Student: What is the target?

Tutor: A Dicer double-stranded RNA-binding fold domain-containing protein from durum wheat. The site is mostly helical, with adjoining loop and strand residues.

Student: The target sequence is MTEVTNSSCFGDGDQSITNRKKLREALLRQCKELDLICHGAHWILPRYTVLPSVSDGMYHASVRLRCLDFDMSLTGGLRPTPYEAKCSAAANMILELHKKAEEQEE

The starting nanobody, numbered sequentially along its chain, is QVQLVEYGGGSVQAGGYLRLSCVASGSLSRFFRVGWYRQAPGKERELVASIFGLSIPKYADSVKGRFTISRDNAKNTVYLQMNSLKPEDTAVYYCAATRFFRNRKTYWGQGTQVTVSS

Predicted complex (target, then binder):
Amino acid sequence: MTEVTNSSCFGDGDQSITNRKKLREALLRQCKELDLICHGAHWILPRYTVLPSVSDGMYHASVRLRCLDFDMSLTGGLRPTPYEAKCSAAANMILELHKKAEEQEE
Amino acid sequence: QVQLVEYGGGSVQAGGYLRLSCVASGSLSRFFRVGWYRQAPGKERELVASIFGLSIPKYADSVKGRFTISRDNAKNTVYLQMNSLKPEDTAVYYCAATRFFRNRKTYWGQGTQVTVSS
């Protein structure tokens, strides 16, 4: 039978699970997006370093983007898998590229 | 070099909708930002909506909640869904694609007329 939880409404549980799936899927697309940006700009593809966080079973990653205009490395958040950690770092790099593009326009 | 061609303009009554398309002659992936601008007679060209990368949209305050920009990489196309159209949306709409950093440049389409009558 249906389990009873201490939630405010029945739809909240289902909506929360769906939202987490959507957020995870959006995160996973960030690695591919950064690759596409680098390909389109004729840059070397991003270079990742992923390290486990022994104390919590999580991972974090850094990503390095090197081109004629800049050479920068950024770290992502802690994620449950190595690939999600890479994509978290990619997402941060995409945001930084956006910031730099806006600065170029003043 | 890229050519941008706008489609989907036309005339519509207030409260209606239109969907604009912008098709690029080459890969849009080299353009960090793609978007839509508009210019009404006697006014300066203004941003309507843009996307940086694939996922960071920006909208003019006057169109938030009514317009949605999207990008289809497989079709090399940028869309603008325009809902709840108002007479003040009447303008020529231009597609733009911007390359950043080394040799920054913006490429423009020829424009497509959108006319919203009351």

Tutor: None of these binders has been made or assayed, so structures and outcomes alike are computed. Every replacement is in the binder, and the baseline is the best design so far.

Student: Would one anticipate L54Y binding less well than the starting design?

Tutor: Yes, much weaker binding is anticipated. L54 in CDR2 packs against target E33 and hydrogen-bonds to it through the backbone. The bulkier tyrosine leaves no reliable pose to explain the loss.

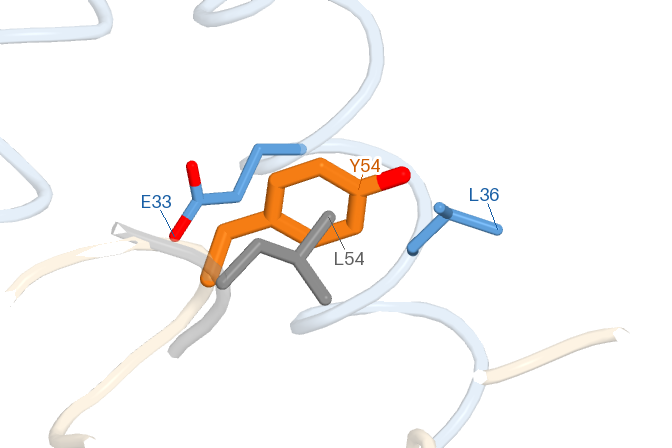
L54Y overlaid on the baseline near target E33 and L36, with the old side chain gray, the new orange and the target blue. In every panel, a dashed line is a polar contact in that particular model; the description keeps to bonds found in a majority of the models.

Student: Would F32L with F101V count as affinity-maturing?

Tutor: No, predicted affinity erodes sharply, with no dependable pose. F32 in CDR1 rests on target I37, A41 and W43. F101 in CDR3 contacts target W43, D69, F70, L97, K100 and A101. Smaller side chains may underfill these largely hydrophobic surfaces.

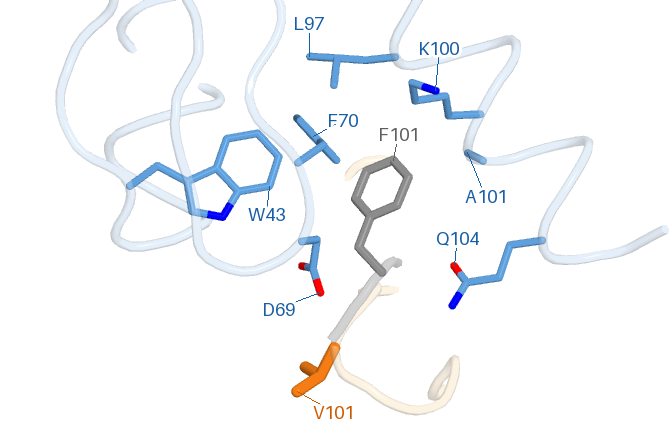
F101V overlaid on the baseline near target W43, F70 and L97.

Student: Does R30S enhance binding?

Tutor: No, modelled binding is essentially unaltered. Either residue at this CDR1 position only grazes target G40. Binder R104 gains a hydrogen bond to the backbone of target Q104, but the baseline stays.

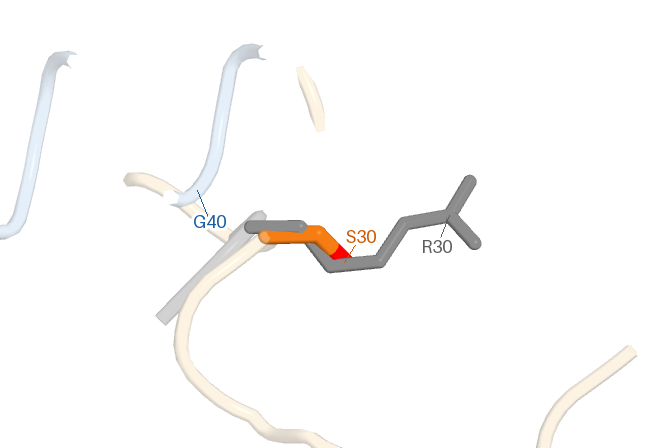
R30S beside target G40.

Student: Is R102Q a help, a hindrance, or neither?

Tutor: A large predicted hindrance. R102 in CDR3 lies against target L68 and makes a backbone hydrogen bond with D69. Glutamine, shorter and uncharged, gives no trustworthy pose.

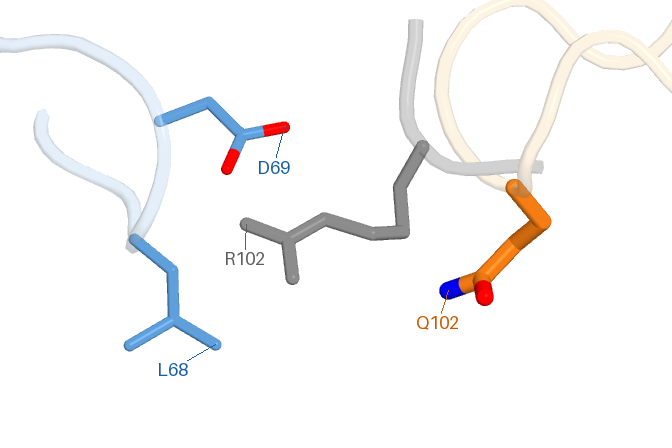
R102Q near target L68 and D69.

Student: Should I anticipate weaker binding from F52W with S55N?

Tutor: Yes, far weaker in the prediction. In CDR2, F52 sits against target L97, H98 and A101, and S55 hydrogen-bonds to target E33. Both replacements add bulk and may crowd the site, but the pose is uncertain.

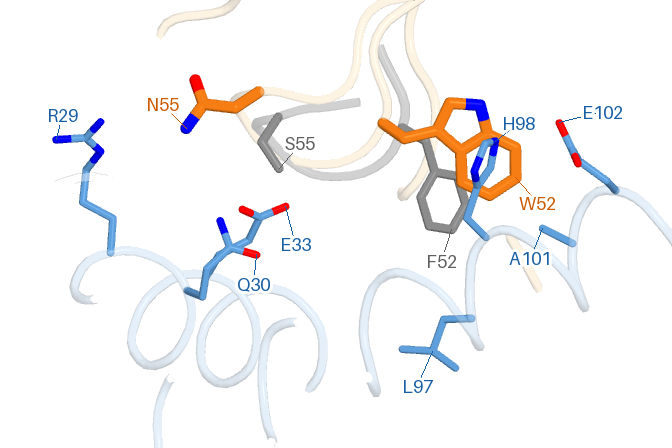
F52W and S55N overlaid on the baseline near target E33, L97 and H98.

Student: Would L54Y with R102K mature affinity?

Tutor: No, computed affinity drops steeply. The binder's contacts with target E33, L68 and D69 give way to an unresolved pose. L54Y already does this alone, so we learn little about lysine.

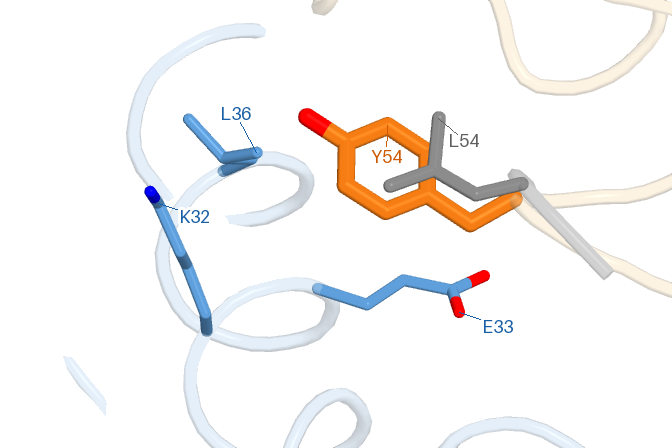
L54Y overlaid on the baseline near target K32, E33 and L36.

Student: Does R102K alone enhance binding?

Tutor: No, it greatly reduces predicted binding, again without a settled pose. Lysine keeps the charge, so the surface at target L68 and D69 probably needs arginine's reach or its flat, hydrogen-bonding guanidinium group.

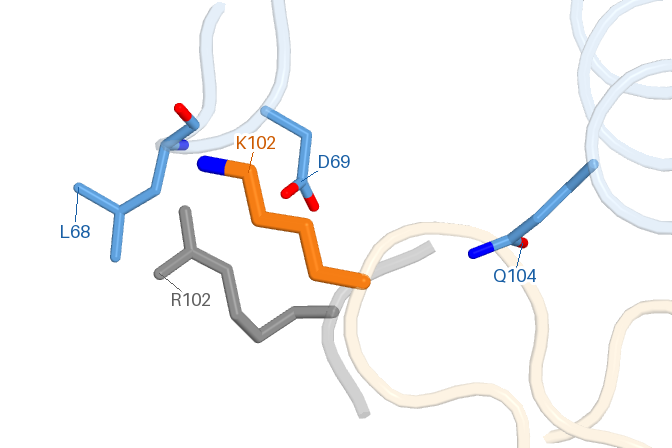
R102K overlaid on the baseline near target L68, D69 and Q104.

Student: What is your verdict on G53D with F101G?

Tutor: A severe hindrance in the model, with no credible pose. G53 in CDR2 skims target E33 and I37, so aspartate could meet a like charge. Glycine also strips away the broadly contacting F101 ring. Either could be responsible.

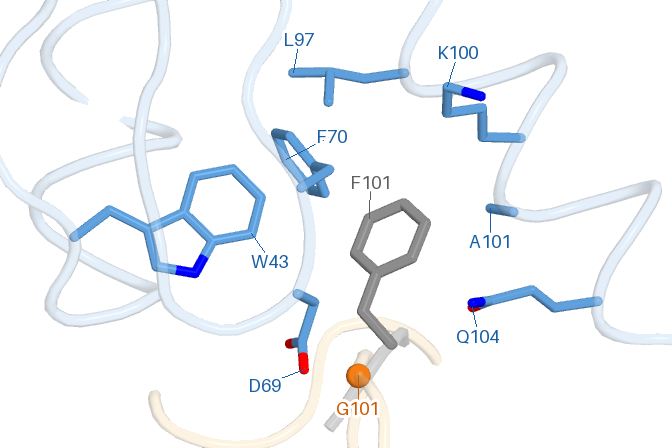
F101G near target W43, F70 and L97.

Student: Would one anticipate R30S with P57T binding less well?

Tutor: No, better binding is anticipated, and this becomes the baseline. S30 still brushes target G40, and neither residue at CDR2 position 57 makes a lasting contact. Binder R104's hydrogen bond to target Q104 appears, as with R30S alone, so contacts don't explain the gain. Losing proline may relax the loop, alone or together with R30S.

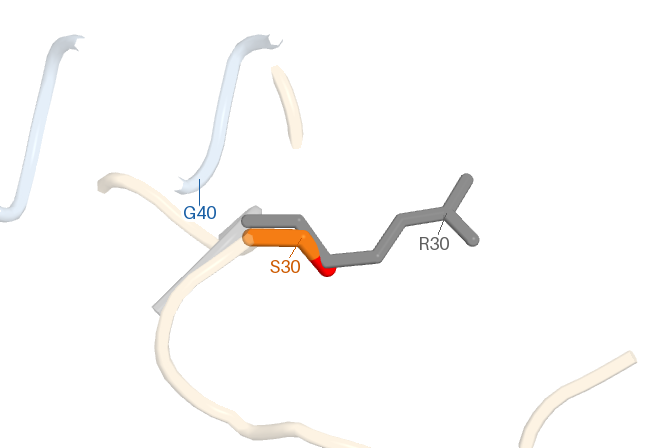
R30S next to target G40.

Student: Would R33K with R104N be affinity-maturing?

Tutor: No, predicted affinity erodes, though less drastically. In CDR1, K33 keeps the salt bridge to target E105. In CDR3, N104 still touches target Q104 but loses the hydrogen bond to it and the packing on E105. That suggests length matters there, although neither replacement is isolated.

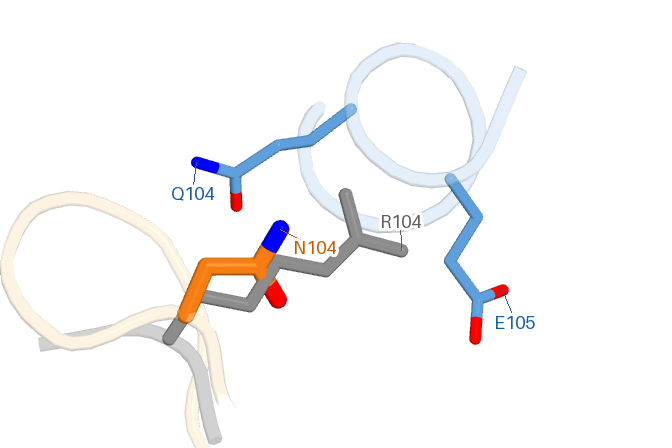
R104N near target Q104 and E105.

Student: Does R33Y with F101L enhance binding?

Tutor: No, modelled binding falls heavily and no clear pose emerges. Tyrosine cannot form R33's salt bridge to target E105, and leucine lacks a ring to set against target W43 and F70.

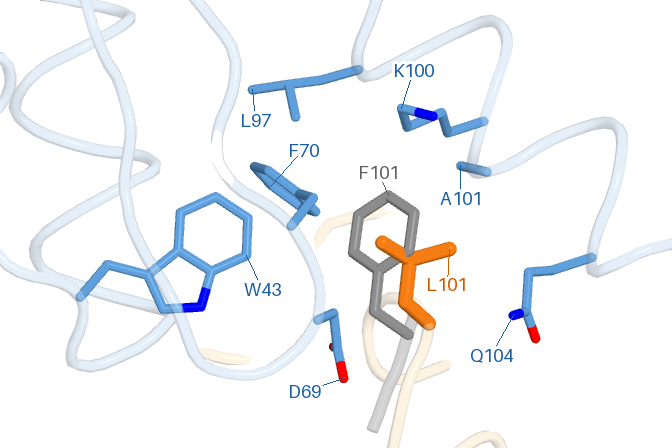
F101L near target W43, F70 and L97.

Student: Is G53N with R102H a help or a hindrance?

Tutor: A major predicted hindrance. N53 adds packing on target E33, I37 and I94. H102 keeps target L68 but loses the backbone hydrogen bond and the salt bridge that this baseline's arginine makes with D69. That loss is a plausible cause, given the other replacements of R102.

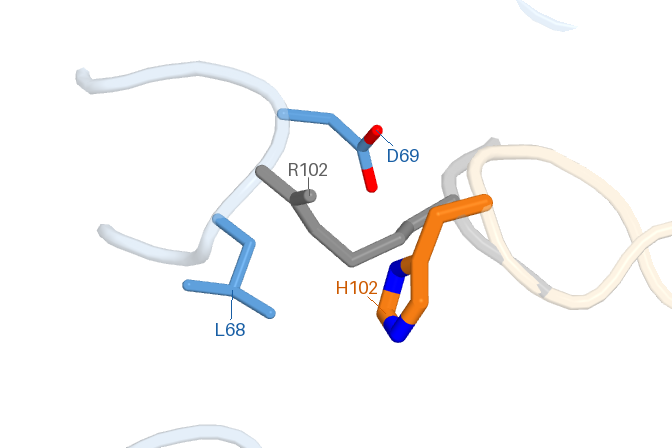
R102H near target L68 and D69.

Student: Should I anticipate weaker binding from F101Y with R104S?

Tutor: Yes, much weaker binding is expected, with the pose undetermined. Tyrosine's hydroxyl may fit poorly near target W43, F70 and L97, while serine gives up arginine's reach toward target Q104 and E105.

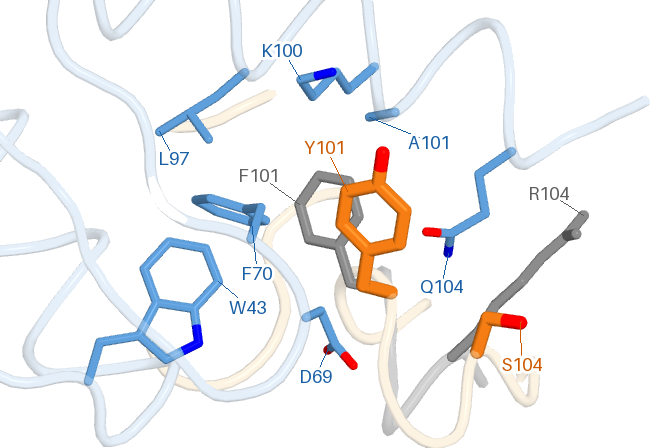
F101Y and R104S near target W43, F70 and Q104.

Student: Would S29W with I56H mature affinity?

Tutor: No, computed affinity erodes badly, leaving no reliable pose. S29 in CDR1 hardly meets target G40, while I56 in CDR2 nestles against target I94, L95 and H98. Tryptophan may be too large, or histidine too polar.

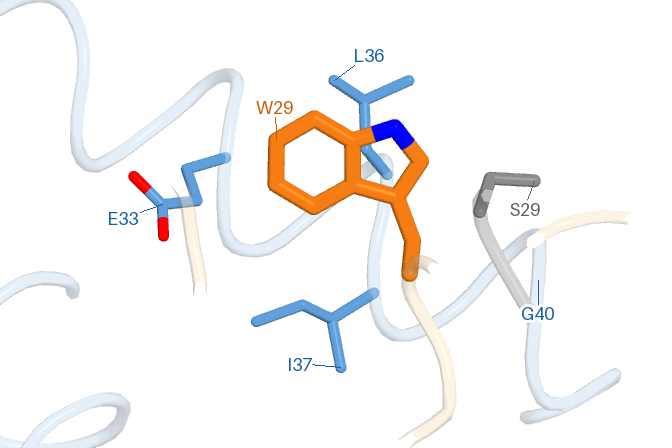
S29W near target E33, L36, I37 and G40.

Student: Does L54Y enhance binding on the present baseline?

Tutor: Yes, it enhances predicted binding and is carried forward. Tyrosine loses leucine's backbone hydrogen bond to target E33, but its ring spreads across E33, L36 and I37. Since the same replacement is strongly unfavorable in the starting design, R30S, P57T or both may let the loops accommodate it.

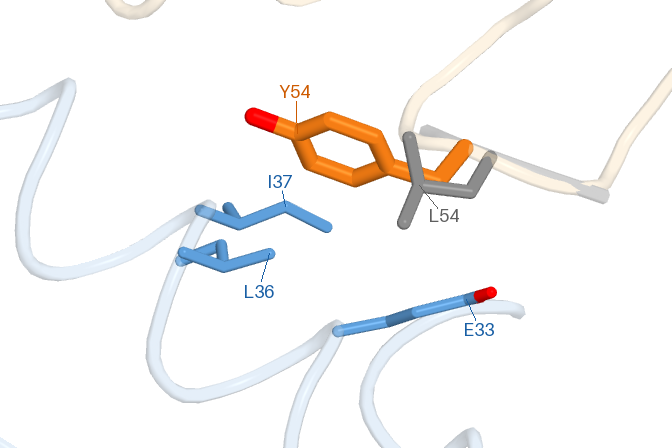
L54Y against target E33, L36 and I37.

Student: And your verdict on F32D?

Tutor: A large hindrance, as modelled. Aspartate only grazes target I37 and leaves A41 and W43, probably because a short, charged group suits this hydrophobic patch poorly. Binder R102 gains contact with target H42, but the binder loses Y54's packing on I37, S55's hydrogen bond to Q30 and F101's contact with D69.

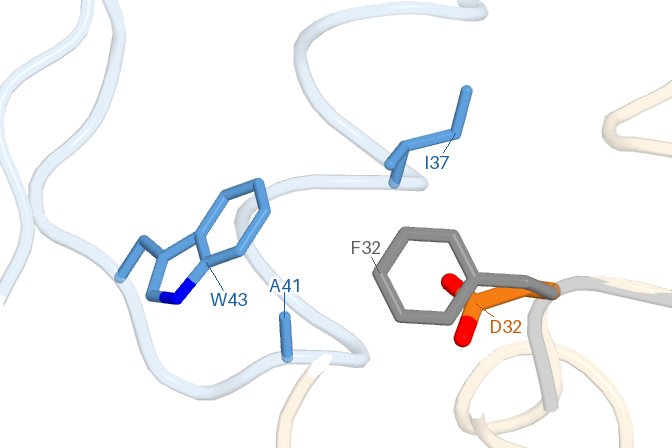
F32D near target I37, A41 and W43.

Student: Would one anticipate F32I with K105R binding less well?

Tutor: No, comparable binding is anticipated, so the baseline stays. I32 retains target I37 and W43 but not A41, suggesting that another hydrophobic residue can serve. Binder position 105 in CDR3 has no persistent contact either way, and R102 loses a hydrogen bond to the backbone of target L68.

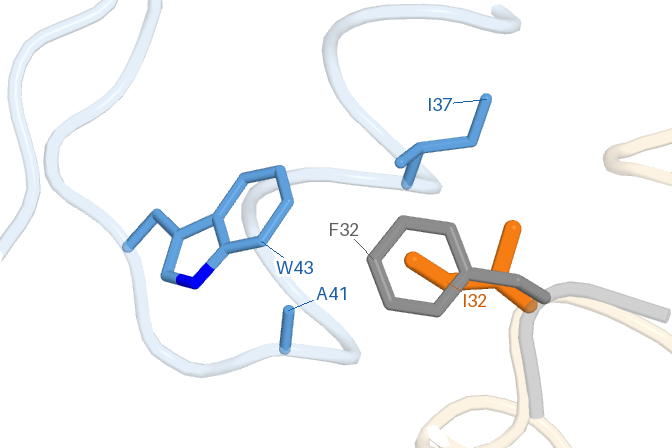
F32I near target I37, A41 and W43.

Student: Would F52W with F101M be affinity-maturing?

Tutor: No, predicted affinity collapses, and the pose is unclear. Tryptophan may crowd target L97, H98 and A101, while flexible methionine may not match a flat ring against target W43 and F70.

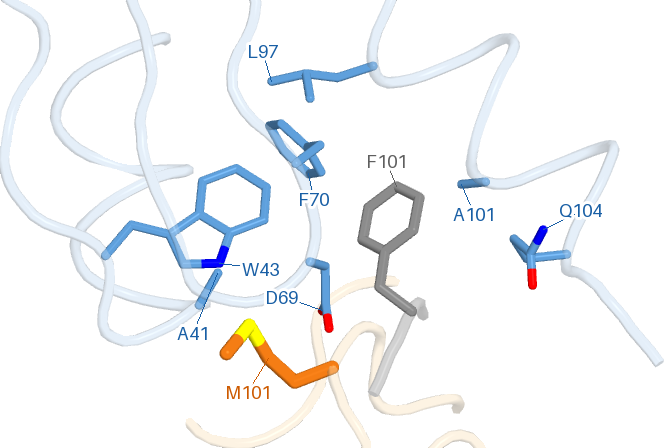
F101M near target W43, F70 and L97.

Student: Does Y54K enhance binding?

Tutor: No, it strongly reduces expected binding, with no convincing pose. Lysine could in principle pair with target E33, but tyrosine's packing across L36 and I37 seems to matter more.

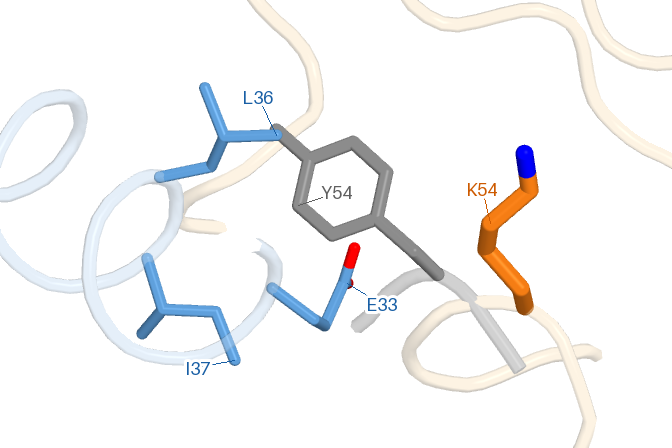
Y54K near target E33, L36 and I37.

Student: Which design is best overall?

Tutor: The one carrying R30S, L54Y and P57T, predicted to bind far better than the start, with a confidently modelled interface. Its sequence is QVQLVEYGGGSVQAGGYLRLSCVASGSLSSFFRVGWYRQAPGKERELVASIFGYSITKYADSVKGRFTISRDNAKNTVYLQMNSLKPEDTAVYYCAATRFFRNRKTYWGQGTQVTVSS

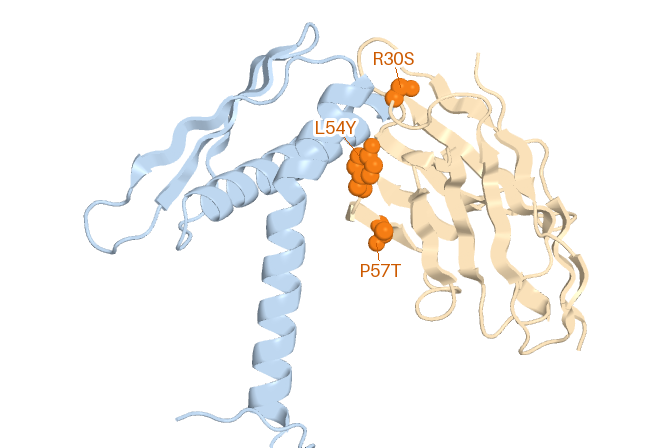
The final complex, with the target pale blue, the binder pale orange and the changed side chains as orange spheres.

Student: What does this target want from a binder?

Tutor: The predictions favor hydrophobic cover bordered by polar contacts. Binder F101 spans target W43, F70 and L97, and F100 rests on target A101 and E105. Binder F52 and I56 cover the helix around target H98, while position 32 needs a hydrophobic side chain against target I37 and W43. Tyrosine suits position 54, but is favored only with S30 and T57 present.

Around these, the predictions favor binder R102 at target L68 and D69, a positive residue at 33 for target E105, R104 along target Q104, and S55 bonding to target Q30 and E33. They argue against replacing R102, even with lysine, and against aspartate at 32 or lysine at 54. Changing F52 or F101 also looks risky, though that evidence comes entirely from paired replacements.